# Designing a minibinder for a universal stress protein

The target is a universal stress protein from Desulfocurvibacter africanus.

Target sequence: MKILAAIDQSTYAEKVLAKAIDLAKREEVELTILSVVEPNFADAAEIGAQQVIFEQFRKNAENLVNQAQQKAKNQGVAAKTLVLEGTSVASRIVQHAEQHGVDLIIMGHKGRSAIERFLVGSVASRVVAYAPCSVLVVR

Starting binder: MSLKEELKKNFSYLPDFRVYEKDGGKILIVRYRLKDNTFDPELFQRMMKVVNENGEYVFNSLAVEVEKSGDKSSKYVYIELERRQ

Co-folded model of the target and the binder:
Amino acid sequence: MKILAAIDQSTYAEKVLAKAIDLAKREEVELTILSVVEPNFADAAEIGAQQVIFEQFRKNAENLVNQAQQKAKNQGVAAKTLVLEGTSVASRIVQHAEQHGVDLIIMGHKGRSAIERFLVGSVASRVVAYAPCSVLVVR
Amino acid sequence: MSLKEELKKNFSYLPDFRVYEKDGGKILIVRYRLKDNTFDPELFQRMMKVVNENGEYVFNSLAVEVEKSGDKSSKYVYIELERRQ
């Protein structure tokens, strides 16, 4: 079973990871921990500064998935890490799931009431709508 | 009126709709089939308004599962609600 755990810098990353680890302990699971970085393109006037800021965001995402991988390893779960870039986080998650035969996507829900989260058109709503596989959205 | 009864009253028109208890009523599951395999965020919002106004349960997780039968697939929503206490 291939599980894709999509995390970001939000408070939900720990809940997503905890659920993925729990499932991987109970089943034969190939776990990938994914974070998607949105390129932020401003005017070309400061291309060098733009590149530095983007590399910081990518480095932060790499640290995030590596820390998550270590937490999984400490609990006896091997995981792959992946950082992708895309102008639409949901589209990159769905595309990866399609291309690699992912069976389950696990992702977070923003920490307030469920009504407020779904009112703002979260990444989760778009992944649920377009994913070719089962999706678990955790609170 | 119990949340289970309220959900049936407002949402039993949904395809393959079920609401059922687990763990002696500590967990309430709402299940329905997606029309055209399309998730409707406004419908989910209306359900959560009913849940929140009733107050017996709090939203825990949403699962959309793909069920395959031959060449066809259907998406089912499972909403897990946990009793407040």

Every structure and outcome here is a computed prediction, and none is a measurement.

## Strand 3 and the target's C-terminus

The first mutant is V66P. In the binder's strand 3, V66 touches target C133 and makes a backbone hydrogen bond to S134. Which binds more strongly, the mutant or the starting sequence?

Result: The mutant is predicted to be stronger and becomes the parent sequence. Proline gives up the hydrogen bond but touches both target residues. Its rigid ring may suit this end of the strand.

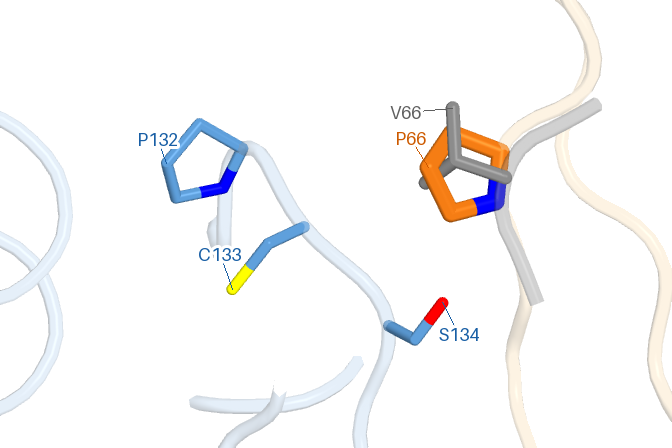
V66P beside target P132, C133 and S134, with the old side chain gray, the new one orange and target residues blue. Dashes in these pictures mark polar contacts in a single prediction; some don't hold up in repeat predictions, and the text doesn't count them.

Also in strand 3, F59 lies against target R139 and forms a backbone hydrogen bond with it. Would F59L improve our binder?

Result: No, it is a large predicted setback. The mutant cannot be placed reliably on the target. In this setting, leucine may not replace the broad face an aromatic ring offers arginine.

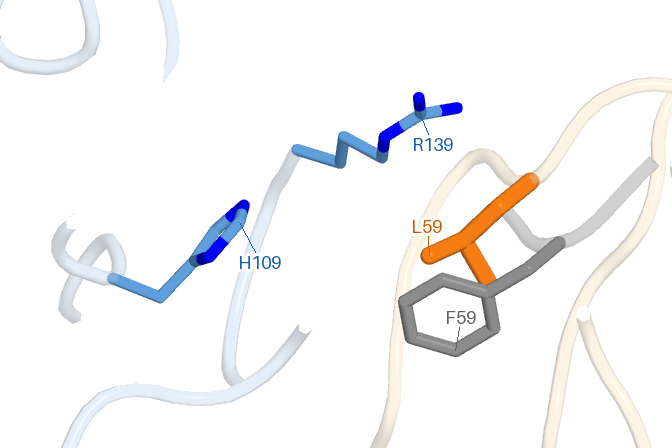
F59L with target H109 and R139.

## Helix 2 and an outlying loop

Binder M48, in helix 2, has no persistent contact with the target. Does M48L bind more tightly than the parent sequence?

Result: No, the prediction is for weaker binding. Leucine makes no lasting contact either, so the contacts leave this unexplained.

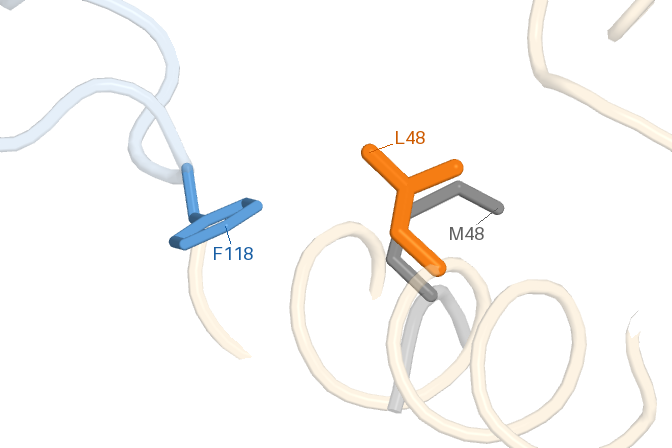
M48L near target F118.

In the same helix, F44 rests against target V120. Does F44Y retain, exceed or fall short of the parent sequence's binding?

Result: In the model, it falls short. Tyrosine keeps V120 and hydrogen-bonds to target H109. Binder S61 gains target V138, while binder F39 loses target S125. The new bond may require a shift that this parent sequence accommodates poorly.

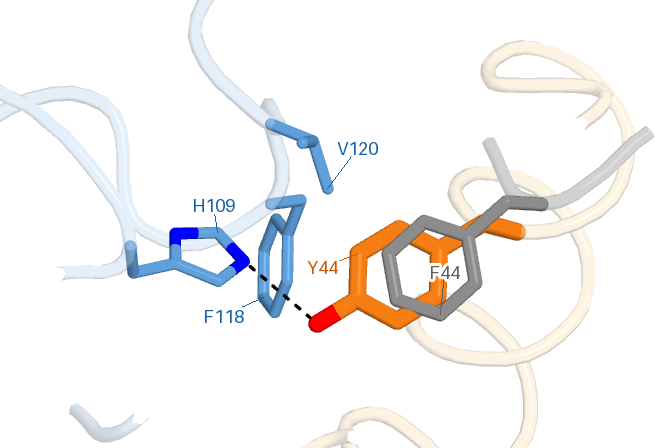
F44Y among target H109, F118 and V120.

S69 sits in a binder loop without a regular target partner. Which is stronger, S69Q or the parent sequence?

Result: The parent sequence is predicted to be stronger. Glutamine finds no partner, and although binder M48 now meets target F118, the contacts offer no clear cause.

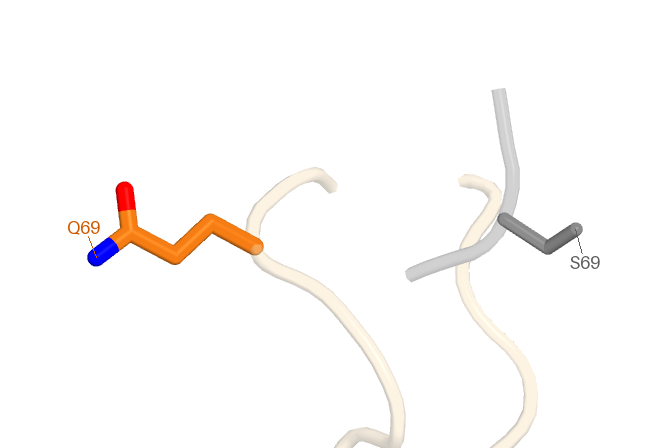
S69Q, with the old binder overlaid on the new pose and no target residue close enough to draw.

## Across the strand and helix faces

Midway along strand 3, L62 pairs backbones with target V137 and nestles against it. Would switching to L62R help?

Result: No, predicted binding is far worse. No dependable pose emerges, probably because a charge is costly in this hydrophobic site.

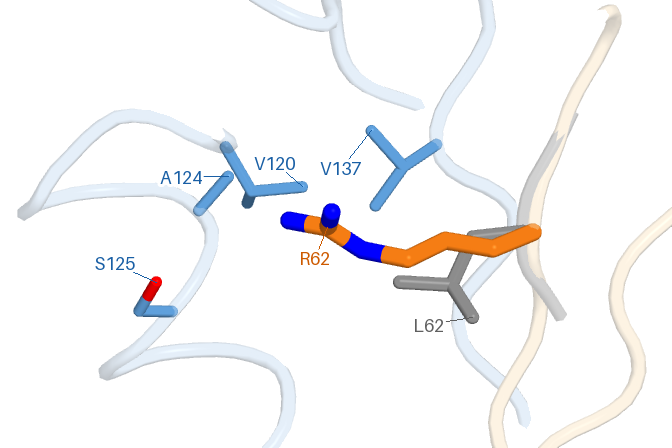
L62R overlaid on the earlier pose, with target V120, A124, S125 and V137.

Now consider R18E/D36E/F44L/P66K. Binder R18 (strand 1) and D36 (a loop) do not engage the target, while F44 touches its V120 and P66 its C133 and S134. Is this mutant tighter?

Result: No, it is modelled as less tight. E18 and E36 stay unengaged, L44 reaches target L119 as well as V120, and binder F59 also gains L119. K66 only grazes target P132 and S134. That looser fit may contribute, but no edit is isolated.

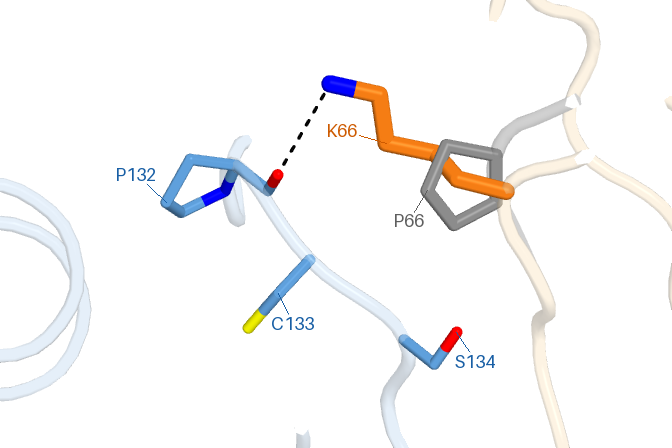
P66K beside target P132, C133 and S134.

In F44Y/N52D/F59L/A63L, the outgoing F44 touches target V120, F59 holds R139, and A63 (strand 3) brushes V135 and L136. N52 (helix 2) has no stable partner. Does the mutant match, exceed or trail the parent sequence?

Result: Its predicted binding exceeds that of the parent sequence, which it replaces. D52 forms a salt bridge with target R117 and touches F118, while L63 meets target L136. Y44 keeps V120 and hydrogen-bonds to target H109, and L59 lies against H109 and R139. Binder M48 gains target F118, and E65 gains target S134. F44Y and F59L each lose alone, so their value evidently depends on the accompanying edits.

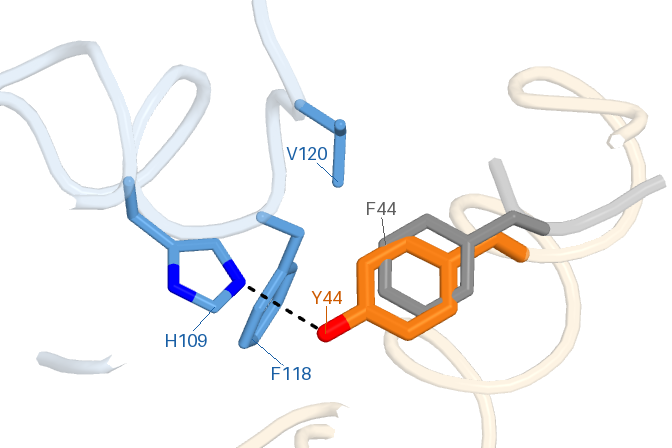
F44Y, one of this mutant's edits, with target H109, F118 and V120.

Binder P66 now touches target C133. How does P66E rank against the parent sequence?

Result: They look equivalent in the prediction, so proline stays. E66 makes a backbone hydrogen bond to target S134, and binder Q45 gains target F118. These gains may offset the loss of binder E65's hold on S134 and binder K72's salt bridge to target E98.

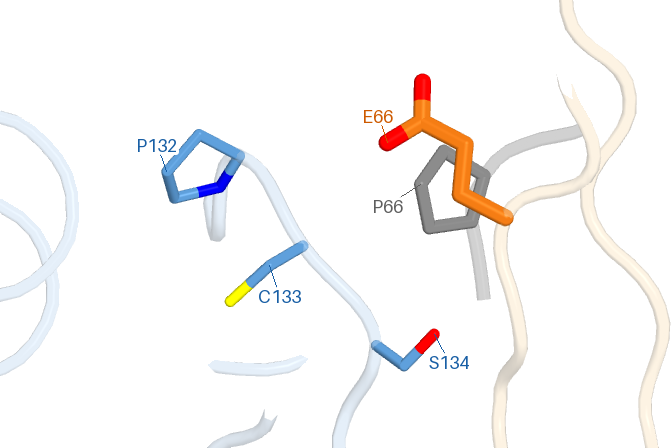
P66E beside target P132, C133 and S134.

Next is F39L/L62F/L63E/V64I. The binder's loop residue F39 touches target V120, S125 and V128. In strand 3, L62 pairs with target V137, L63 touches L136, and V64 touches V128 while pairing with V135. Would this mutant be an improvement?

Result: No, the model shows a large setback. The backbone pairing survives, and F62 also reaches target H109 and V120. But L39 merely skims V120, E63 brings charge against target S134 and L136, and binder E65 and K72 lose their polar bonds. Poorer hydrophobic packing is plausible, though the edits cannot be separated.

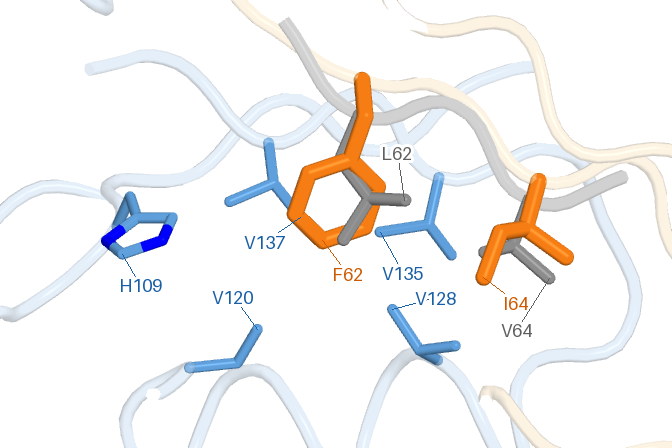
L62F/V64I with target H109, V120, V128, V135 and V137.

In strand 3, E65 touches and hydrogen-bonds to target S134. Does E65A bind more tightly?

Result: Yes, it is predicted to be tighter and becomes the parent sequence. Alanine still touches S134 without the bond, while binder P66 loses target C133 and K72 loses target E98 and P132. Perhaps the bond does not repay the cost of stripping water from glutamate.

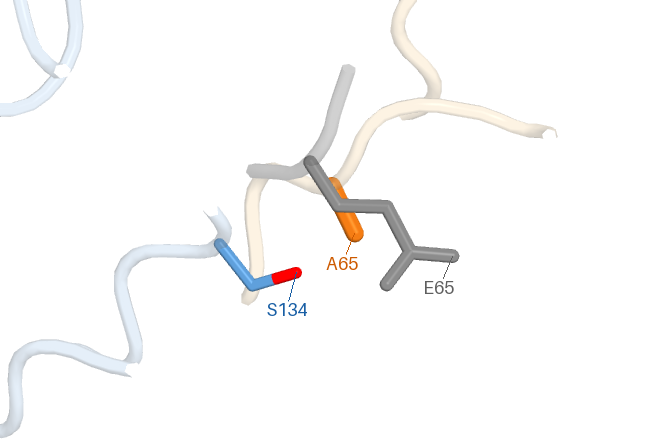
E65A beside target S134.

Take Q45E/D52E/L59A/L62I. In helix 2, Q45 touches target F118 and L119, and D52 holds R117 and F118. L59 lies against target H109 and R139, and L62 against V137. Is binding retained, exceeded or reduced?

Result: Predicted binding is reduced. E45 keeps only L119, E52 disengages, A59 keeps only R139, and I62 keeps only its backbone pairing. Binder Y44 moves its hydrogen bond from H109 to R139. The lost salt bridge and thinner packing may together be responsible.

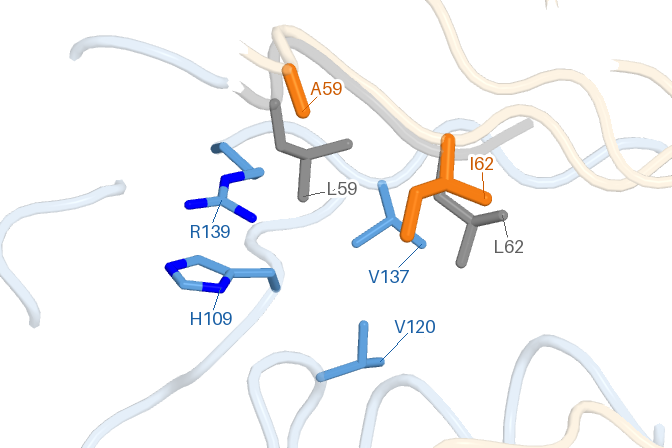
L62I/L59A with target H109, V120, V137 and R139.

Binder Q45 touches target F118 and L119. Which is stronger, Q45A or the parent sequence?

Result: Neither is predicted to lead, and the edit is not kept. Alanine retains only F118, suggesting that the longer side chain adds little.

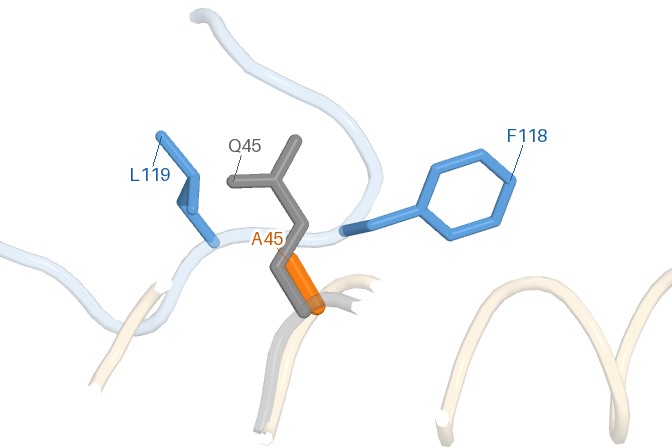
Q45A with target F118 and L119.

## The paired backbone

S61, in strand 3, lightly brushes target L136, V137 and V138. Would S61G be a step forward?

Result: No, it is a predicted step back. Glycine skims target V137 and R139. Although binder F39 and K75 gain contacts along the target's nearby helix, the added flexibility may loosen the strand.

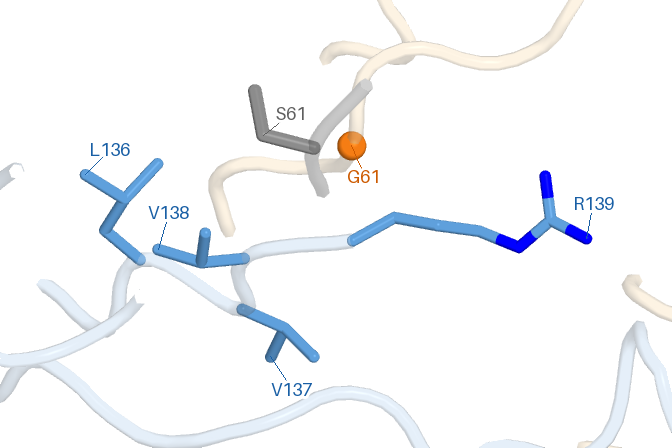
S61G along target L136, V137, V138 and R139.

In N60S/L63F/V64A, the outgoing N60 pairs backbones with target R139, L63 touches L136, and V64 touches V128 while pairing with V135. Does the mutant bind more tightly?

Result: No, its computed binding is much weaker. S60 loses the pairing, F63 spreads over target S134 to L136, and A64 keeps valine's partners with less bulk. Binder F39 and K75 again gain helix contacts. A frayed strand end and an underfilled site are both possible causes.

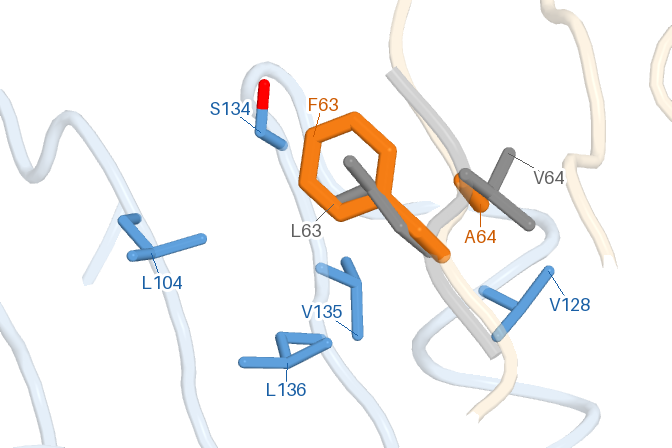
L63F/V64A with target L104, V128, S134, V135 and L136.

Consider K49L/N60H/L62I/K75E. K49 (helix 2) touches target F118, N60 and L62 pair with target R139 and V137, and K75 (strand 4) hydrogen-bonds to the backbone of target A131. Does this mutant keep, surpass or fall short of the parent sequence's binding?

Result: It is predicted to fall far short. L49, H60 and I62 keep their partners, but E75 lets go, as expected of a carboxylate that cannot donate a hydrogen bond to a carbonyl. Binder L59 loses target H109, and A65 loses target S134. Blame cannot be pinned on one edit.

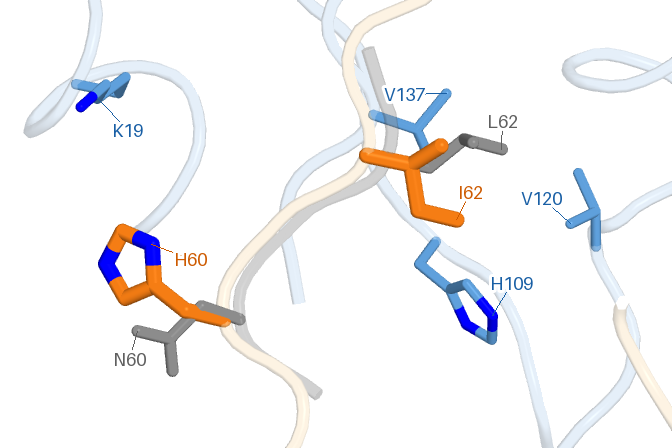
L62I/N60H with target K19, H109, V120 and V137.

## The binder's helices and loops

In K4I/Q45A/M48L, the outgoing K4 (helix 1) has no target partner, Q45 touches target F118 and L119, and M48 touches F118. Does the mutant or the parent sequence bind more strongly?

Result: The mutant is predicted to be stronger, and all its edits carry forward. A45 and L48 both meet F118, I4 stays unengaged, and binder Y44 loses target V120. Q45A alone is neutral, and M48L alone loses in an earlier background, where it lacks the F118 contact. The combination may fit F118 better, but an indirect effect of K4I is also possible.

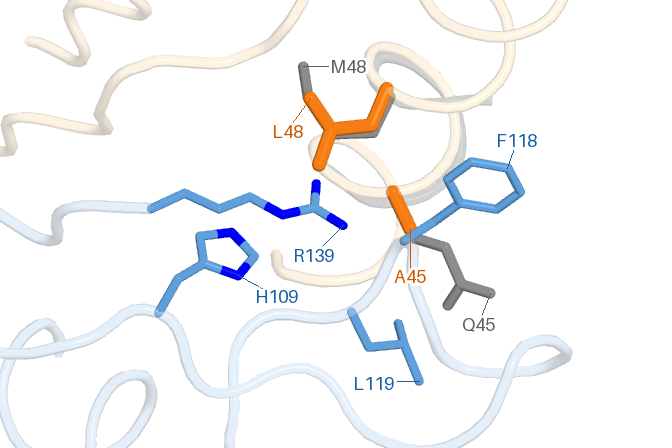
Q45A/M48L with target H109, F118, L119 and R139.

S12G/L28A/L34P changes two binder loop residues and L28 in strand 2, none in sustained contact with the target. Would it improve our binder?

Result: No, the prediction is a lateral change, and the parent sequence stays. The replacements also remain off the interface, which probably explains the indifference.

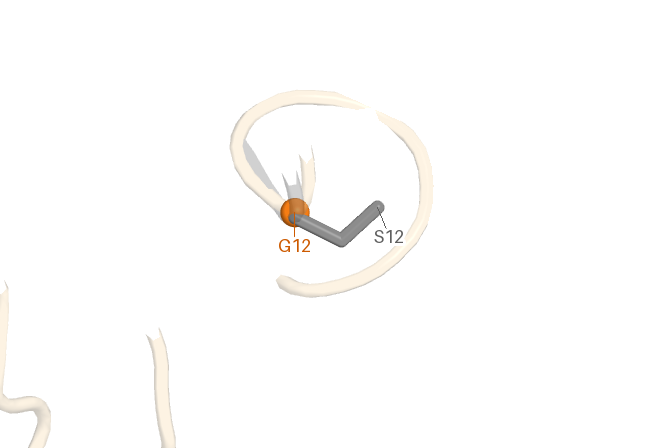
S12G, with no target residue close enough to draw.

## The whole interface

The best design carries K4I/F44Y/Q45A/M48L/N52D/F59L/A63L/E65A/V66P. It has a confidently modelled interface and is predicted to bind far better than the start.

Final binder: MSLIEELKKNFSYLPDFRVYEKDGGKILIVRYRLKDNTFDPELYARMLKVVDENGEYVLNSLLVAPEKSGDKSSKYVYIELERRQ

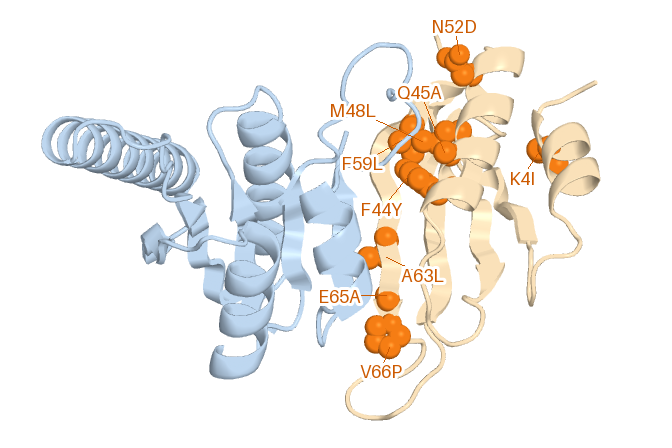
The final complex, with the target pale blue, the binder pale orange and side chains that differ from the start as orange spheres.

The predictions favor a binder strand whose positions 60, 62 and 64 pair backbones with target R139, V137 and V135. They favor hydrophobic side chains along it: leucine at 62 against V137, leucine at 63 against L136, and valine at 64 against V128, with F39 covering target V120 and V128. Alanine outperforms glutamate at 65, and position 66 accepts proline or glutamate.

Beside that strand, the favored design surrounds target F118 with A45, L48, K49 and D52, whose short acidic side chain also pairs with target R117. Y44 and L59 meet target H109, but succeed only in combination with other edits.

The predictions argue against arginine at 62 and glycine at 61. More tentatively, since these edits come in groups, they discourage acids at 63 or 75, a longer acid at 52, and smaller side chains at 39 or 64.